The target is the succinoglycan biosynthesis protein ExoI from Xaviernesmea oryzae, or possibly one domain of it. Its binding site centers on a largely nonpolar strand, flanked by loops and a helical stretch.

Target sequence: MHRSVARLLLLSTTLLTEGGQSFSIAHAAAANFDIPQSGLTILTGDSWRIGEQVFRLYGVQSCLRGTAYTDRAGKQQDCGAVSAAVLAAILRDTKPRCSPVAQISRPSSTPLTIIVVCAAHVGSETLDLGSIIITQGFGFAAMNGHGRPVYAPYLAQEMLAQQARAGLWAFPDVPQPNLDAAQ

Starting design, a 93-residue minibinder: MVRMKAAFRKINGQPVLFIDLSNDDTGDEYYLRLFLPKPPSEEYVKGLFDKYFEEADDPDDLELLKEFLIAELADMDNIDESDDDGYEFELEF

A model of the two together, with the target as the first chain:
């Protein structure tokens, strides 16, 4: 087992996992965490970075930077930039608490990637963050390499958002990222 | 040759599956740590590898294998549950 993974994961999972083998070789148990309000860089409409760790929402795919749609004024808008701005606003307003699903690393010094599901705080309710993004029309159901949705309920929610012309679905030329292959 | 090492443990009650993937021909490697909703049986996990290699058009592509494993193991409805506390195995294709 490569030690770079254990090193990165121990930093992610806090001091509670300081046992010798967990610290040097094995992965520490993941803990739920609150997304910090500072030190966070939004990467896409479904991902962000904290330090050297990249976080991605499970089952959600946003439109890509450099793809465009035409707004109501006839102006071209960068779909990825709009989606990233929407994610930033939702994270700020709902202050989600996240649970890791998977941690992925490679020996070639690619950043540790943490796939998460998050619970957003909306009034007195908690709602799934991925569902909020998709039902508001600013995200798409991620598809795997076999053409199936990563998480089938998100595809159903996307279809409802499309029928409602929510968010980006209000624009006939919305660039759909799943047609361009997996992200 | 694709090599897979899997180890399952319960860590503070959390089912965790460790998977090391490597392709001897390309030198590609991935280290996965999956935080599972329920403990999978060893037979179920082995079966996922068998399914992938029977169905995949490009079975040596570790990106596709990684995506397949995460998708199959993250959804609680897919997992065939076991009461095992831990296991480990290695496979080659």
């Amino acid at each position: 087992m490569h030690r770079s993974v254990a090193r990165l994961l121990l930093l992610s999972t806090t001091l509670l996992t300081e046992g010798g083998q967990s610290f040097s070789i094995a992965h520490a148990a993941a803990a739920n965490f609150d997304i910090p309000q500072s030190g966070l860089t939004i990467l896409t409409g479904d991902s962000w970075r904290i330090g050297e760790q990249v976080f991605r929402l499970y089952g959600v795919q946003s439109c890509l930077r450099g793809t465009a749609y035409t707004d109501r004024a006839g102006k071209q808008q960068d779909c990825g930039a709009v989606s990233a701005a929407v994610l930033a606003a939702i994270l700020r307003d709902t202050k989600p608490r996240c649970s890791p699903v998977a941690q992925i690393s490679r020996p070639s010094s690619t950043p540790l990637t943490i796939i998460v599901v998050c619970a957003a705080h909306v009034g007195s309710e908690t709602l799934d963050l991925g569902s909020i993004i998709i039902t508001q029309g600013f995200g798409f159901a991620a598809m795997n390499g076999h053409g199936r949705p990563v998480y089938a309920p998100y595809l159903a929610q996307e279809m409802l958002a499309q029928q409602a012309r929510a968010g980006l679905w209000a624009f006939p030329d919305v660039p759909q990222p799943n047609l361009d292959a997996a992200q | 040759m694709v090599r897979m090492k899997a180890a399952f443990r319960k860590i503070n009650g959390q089912p965790v599956l460790f998977i090391d993937l490597s392709n001897d021909d390309t030198g590609d490697e991935y280290y996965l740590r999956l935080f599972l909703p329920k403990p999978p049986s060893e037979e179920y996990v082995k079966g996922l590898f068998d399914k992938y290699f029977e169905e995949a058009d490009d079975p040596d592509d570790l990106e596709l294998l990684k995506e397949f494993l995460i998708a199959e193991l993250a959804d609680m409805d897919n997992i065939d549950e076991s009461d095992d506390d831990g296991y480990e195995f290695e496979l080659e294709f």

The binder's third strand pairs with the target's strand through backbone hydrogen bonds to target V101, Q103 and S105, while its second helix rests against target A102, I104 and nearby loops. All structures and effects on binding are computed estimates, untested by experiment. Substitutions are always in the binder, and each mutant is made from and compared with the running best, initially the starting design.

What does F68N/A74D do in the second helix, where F68 touches target H146 and A74 touches target Y58? The pair is predicted to be neutral and is not kept. In a shifted pose, N68 only grazes the target loop, D74 hydrogen-bonds to target Y58, and binder Y30 leaves target I104. The new bond may offset the lost packing.

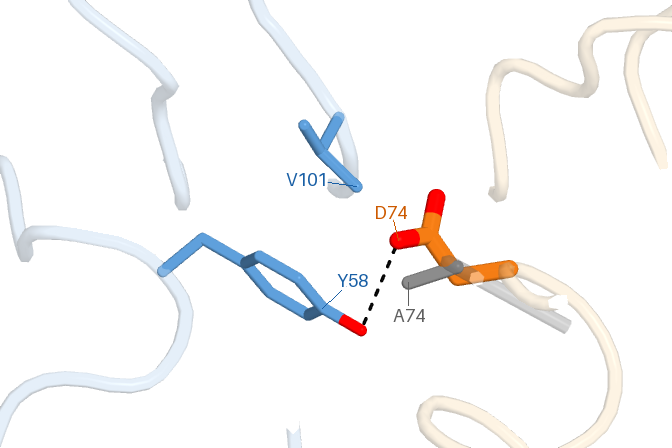
A74D beside target Y58 and V101, with the old side chain gray, the new one orange and target residues blue. Each close-up shows one of several predicted models, with close polar atoms joined by dashes; the text goes by what most predictions agree on, which may be fewer bonds.

On the third strand, E29 lies against target P107, and Y30 against target I104 and R106. How does E29L/Y30A fare? Predicted affinity decreases sharply, and no reliable bound arrangement emerges. Losing the aromatic ring is a plausible cause, though E29L may contribute.

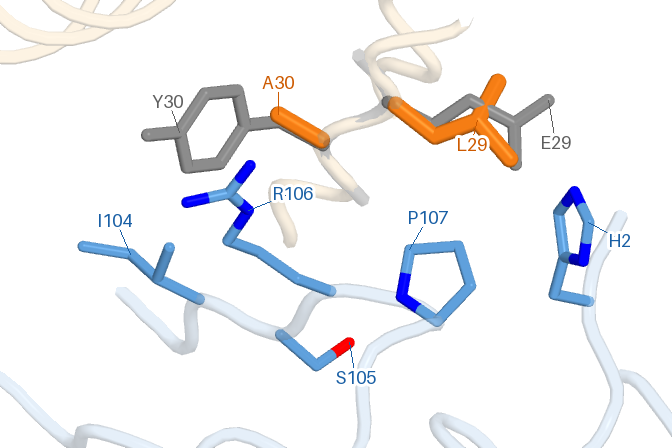
E29L/Y30A overlaid on the earlier pose, near target I104, R106 and P107.

What about N12D/Y30K, which changes a loop residue with no lasting target contact along with the same tyrosine? This mutant is predicted to be strongly deleterious. The binder shifts, and K30 sits near target R106, suggesting that repulsion between positive charges has replaced useful packing.

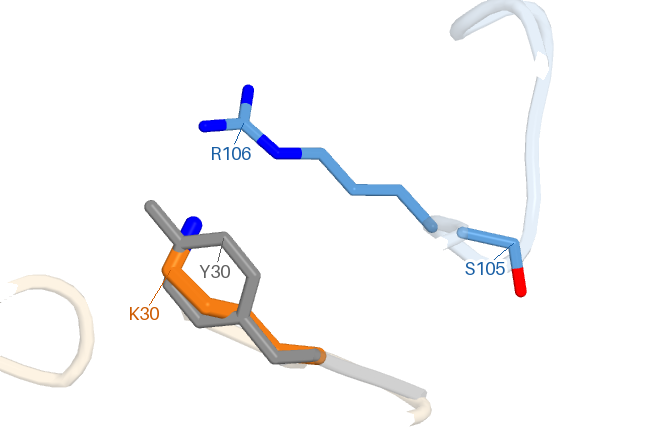
Y30K with target S105 and R106, the old binder overlaid on the new pose.

Binder D28 forms a salt bridge with target R106, and L32 leans on target I104. What follows from D28E/L32R? Predicted affinity decreases greatly, and the binder cannot be placed with confidence. Arginine probably suits the nonpolar contact poorly, but its effect cannot be separated from that of the longer acid.

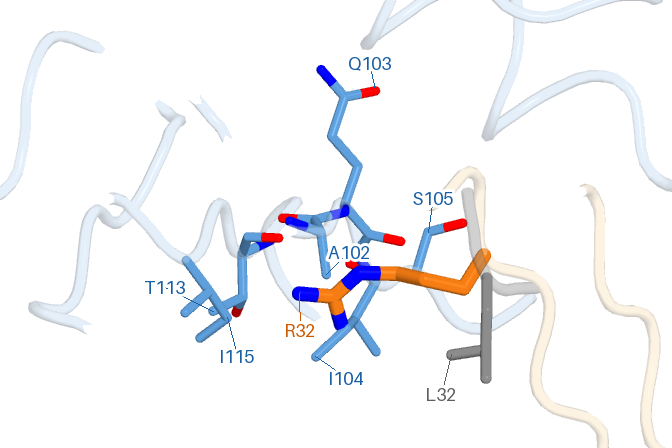
L32R overlaid on the earlier pose, near target A102, I104 and I115.

Strand residue Y31 bonds to the backbone of target S105 and touches target P107, while helix residue E72 forms a salt bridge with target R148. Does Y31N/E72L change anything? Predicted affinity holds about level, and the mutant is set aside. The pose is different and the salt bridge is gone, yet N31 retains both strand contacts. Position 31 may contribute mainly through its backbone.

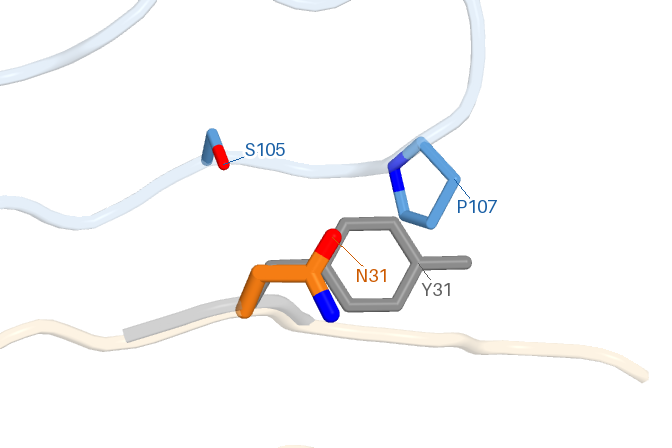
Y31N with target S105 and P107, the old binder overlaid on the new pose.

Strand residue R33 touches target H27 and Q103 and pairs with the latter's backbone, whereas helix residue E63 has no stable partner on the target. What does R33P/E63D bring? It is predicted to be severely deleterious, leaving no dependable pose. Proline lacks an amide hydrogen and constrains the backbone, so it likely disrupts strand pairing.

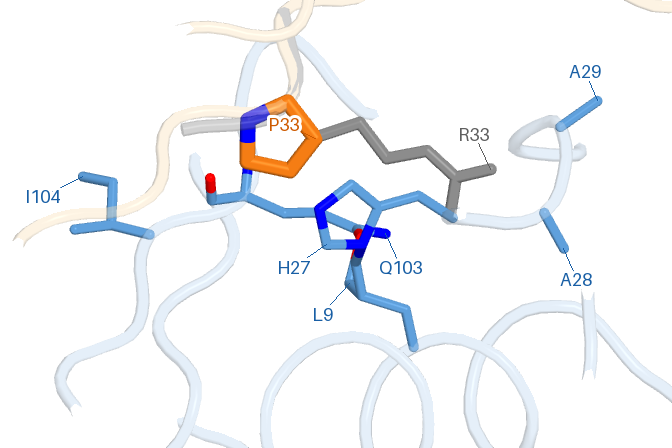
R33P overlaid on the earlier pose, near target H27 and Q103.

Binder F35 covers target P100 through Q103 and bonds to the backbone of target V101, while D20, on the second strand, makes no lasting contact. How does D20E/F35Q turn out? Predicted affinity decreases steeply, and the binding geometry becomes uncertain. A polar amide is probably a poor replacement for a ring on this mostly nonpolar patch.

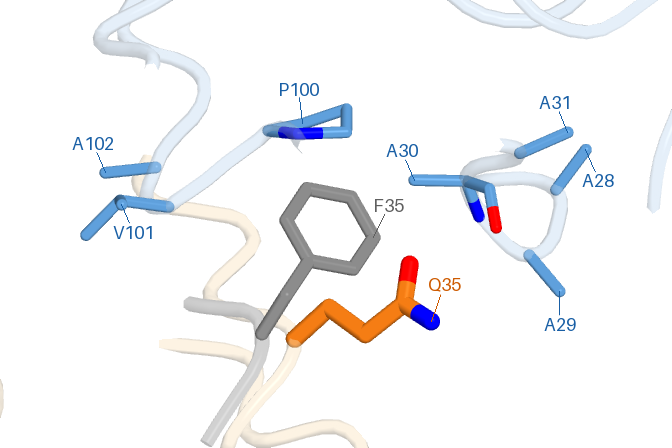
F35Q overlaid on the earlier pose, near target A30, P100, V101 and A102.

And F18V/F35M, which replaces that ring with methionine and shrinks a second-strand residue lacking steady target contact? This pair is also predicted to be highly deleterious, with no trustworthy pose. Flexible methionine may not reproduce the ring's flat surface, and the smaller V18 could loosen the binder's own fold.

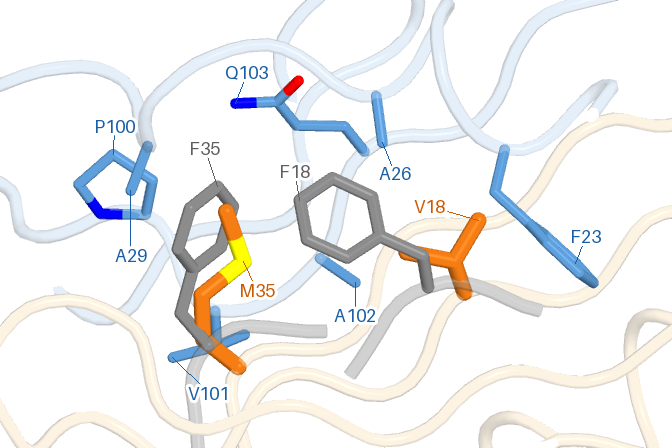
F18V/F35M with target F23, A26 and P100 through Q103.

What happens with R33S/F49Y, which removes the arginine lying against target H27 and Q103 and alters a first-helix residue outside the interface? The result is predicted to be neutral, so neither substitution is retained. The binder shifts, and S33 loses the packing but preserves the backbone bond to target Q103. The long, charged side chain appears dispensable.

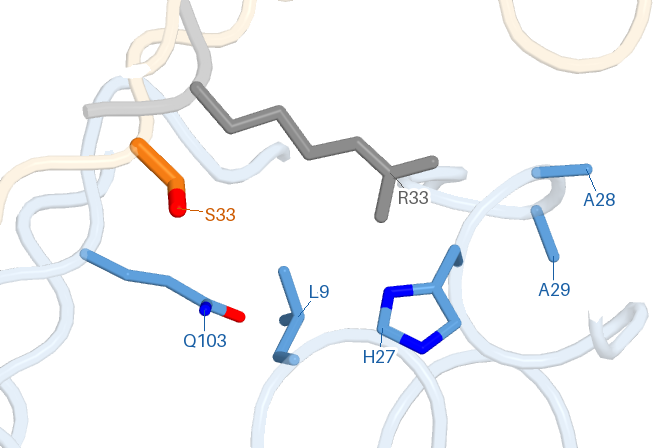
R33S with target H27, A29 and Q103.

How does D28W/F35Y affect the salt bridge to target R106 and the ring over target P100 through Q103? Predicted affinity decreases. In a shifted pose, W28 rests on target R106 without pairing charges, while Y35 keeps the old contacts, reaches target A30 and hydrogen-bonds to target Q103. The lost salt bridge may outweigh these additions, though neither substitution is tested alone.

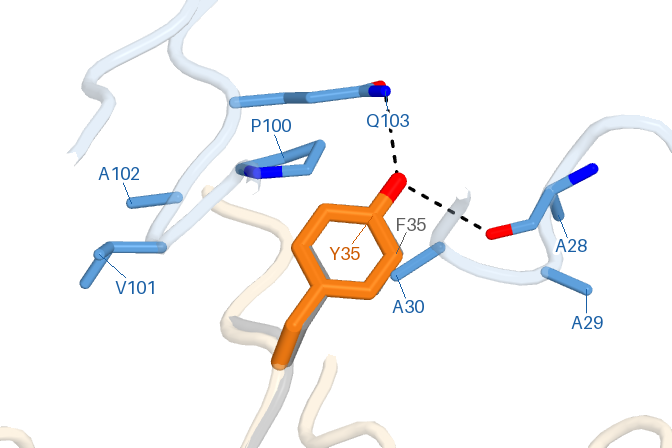
F35Y with target A30 and P100 through Q103, the old binder overlaid on the new pose.

Binder Y30 lies on target I104 and R106, and loop residue D75 just brushes target Y58. What comes of Y30E/D75E? Predicted affinity is essentially unchanged, and the running best stands. As the pose shifts, binder E30 and E63 form salt bridges with target R106, while binder D28 loses its own and K66 brings a positive charge close. E75 hydrogen-bonds to target Y58 and touches target Y151. These gains and losses plausibly cancel.

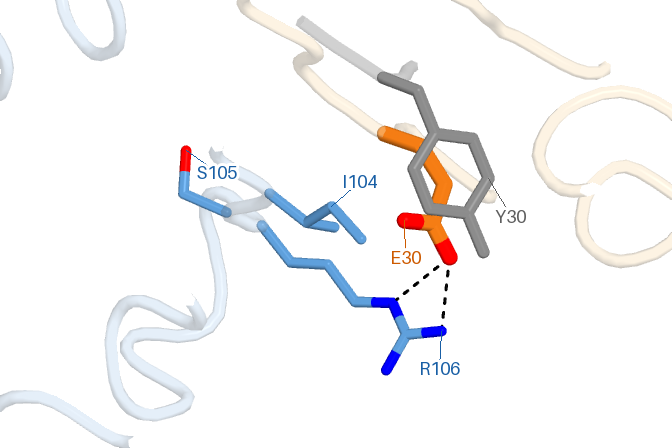
Y30E with target I104, S105 and R106.

What if D28E/L32T lengthens the acid paired with target R106 and puts threonine in place of the leucine on target I104? A large decrease in predicted affinity follows, with no convincing placement of the binder. Threonine may offer too little nonpolar surface. However, both mutants at position 32 also carry D28E, which could be responsible instead.

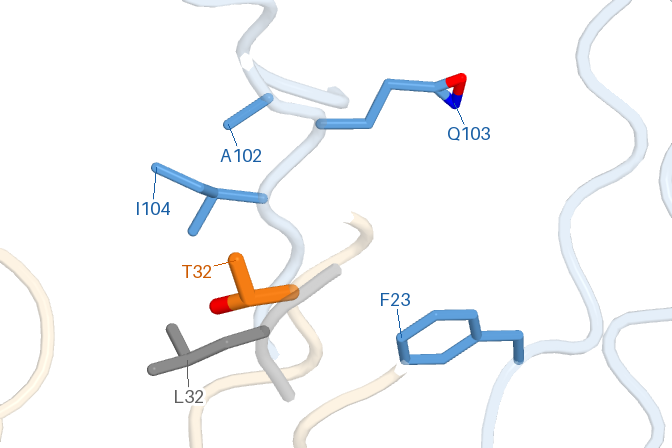
L32T with target F23, A102, Q103 and I104.

How does N12M/R33L do, changing the noncontacting loop residue and the arginine on target H27 and Q103? It is predicted to be strongly deleterious. The pose shifts, but L33 keeps both the packing and the backbone bond with target Q103, and binder A71 now meets target V150. These contacts do not explain so large a loss.

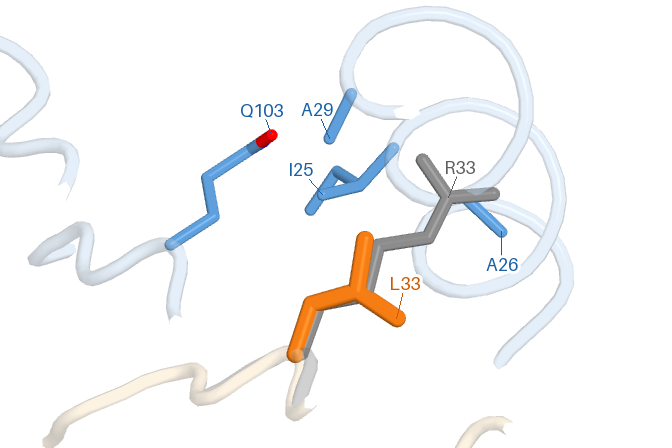
R33L with target A26, A29 and Q103, the old binder overlaid on the new pose.

What of F18Y/R33I, which adds a hydroxyl to the noncontacting F18 and swaps the same arginine for isoleucine? Predicted affinity increases, and this mutant becomes the running best. In the shifted pose, Y18 lightly touches target F23 and A26, while I33 contacts target Q103 just as leucine does. Isoleucine's beta-branched shape may stabilize the strand, but the gain could equally come from Y18.

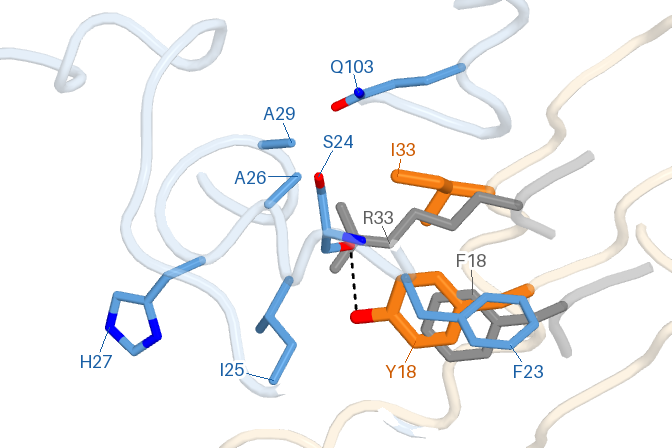
F18Y/R33I with target F23, A26, H27 and Q103.

Helix residue A71 now rests on target V150, while loop residue N78 has no regular target contact. What is the effect of A71I/N78D? The pair is predicted to be beneficial, and both substitutions are carried forward. The pose adjusts, with I71 against target V150 and D78 still outside the interface. The larger nonpolar side chain may fill the space better, although an effect of the added charge cannot be excluded.

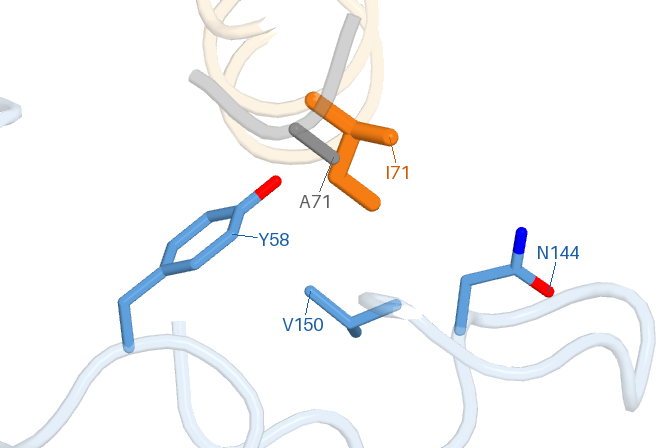
A71I with target Y58, N144 and V150.

Binder Y30 touches target I104 and R106, and helix residue I70 touches target A102 and I104. Where does Y30R/I70G lead? Predicted affinity decreases drastically, and no credible pose remains. Arginine probably repels target R106, as lysine seems to, while glycine removes nonpolar packing and may destabilize the helix.

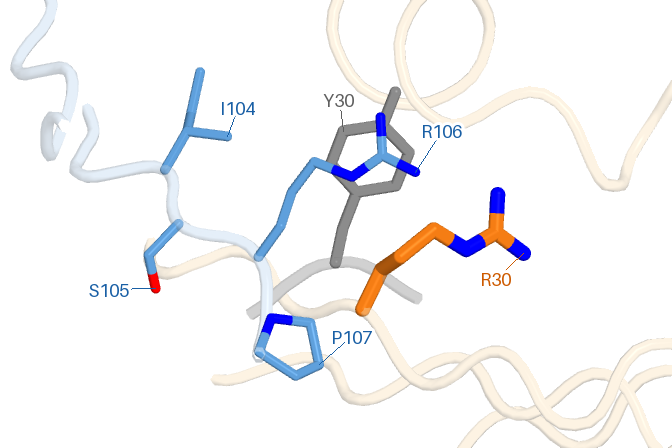
Y30R overlaid on the earlier pose, near target I104 through P107.

In the running best, A74 sits against target Y58 and D75 makes no consistent contact. Does A74V/D75N make a difference? It is predicted to be neutral and is not adopted. With a shift in pose, V74 also reaches target V101, N75 hydrogen-bonds to target Y58 and the backbone of target V150, and binder I71 meets target N144. Binder I70 leaves target A102, however, which may offset the new contacts.

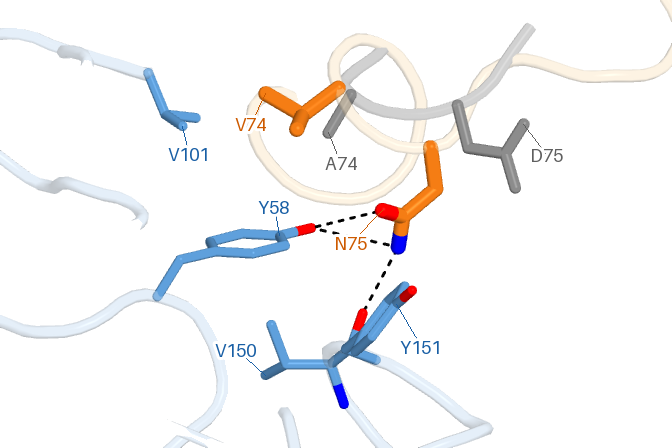
A74V/D75N with target Y58, V101, V150 and Y151.

Neither E54, in the first helix, nor loop residue D75 steadily touches the target. How does E54R/D75N compare? Predicted affinity stays about the same, and the running best is unchanged. The pose shifts, but neither new residue engages the target, suggesting that the earlier hydrogen bonds of N75 depend on its surroundings.

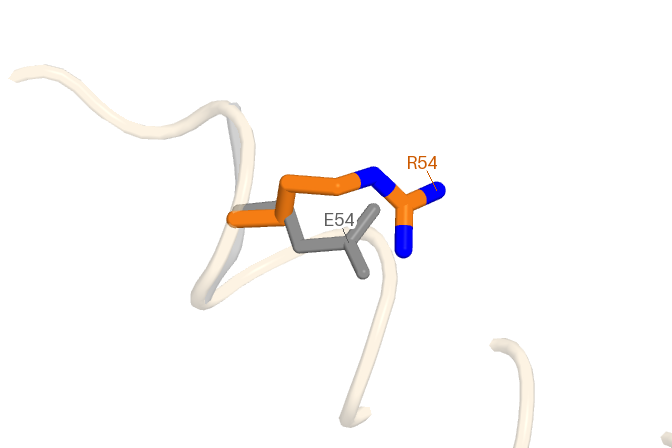
E54R, the old binder overlaid on the new pose, with no target residue near enough to draw.

The best design overall carries F18Y/R33I/A71I/N78D. Its predicted affinity increases greatly over the start, and its interface is modeled with confidence.

Final sequence: MVRMKAAFRKINGQPVLYIDLSNDDTGDEYYLILFLPKPPSEEYVKGLFDKYFEEADDPDDLELLKEFLIIELADMDDIDESDDDGYEFELEF

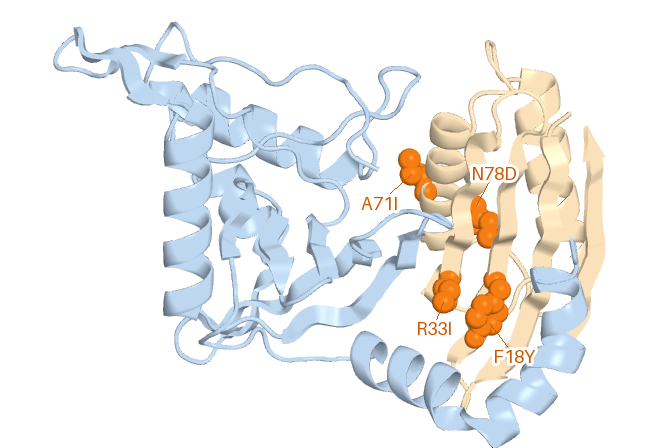
The final complex, with the target pale blue, the binder pale orange and side chains that differ from the start as orange spheres.

For this target, the predictions favor a binder strand whose positions 31, 33 and 35 pair with the backbone of target S105, Q103 and V101. They favor an aromatic ring at binder position 35, with L32, L34 and I70 providing nonpolar cover for target A102 and I104. Near target R106, they favor aspartate at binder position 28 and tyrosine at 30, where glutamate also appears tolerable. The predicted gains come with isoleucine at 33 alongside tyrosine at 18, which reaches target F23, and with isoleucine at 71 against target V150, alongside N78D.

Because the substitutions come in pairs, these individual preferences remain inferences. The predictions argue against positive charge at binder position 30, proline in the pairing strand, and small or polar replacements at 32, 35 and 70. Nonpolar character alone seems insufficient at 33 and 35, and extra hydrogen bonds to target Y58 bring no clear predicted benefit.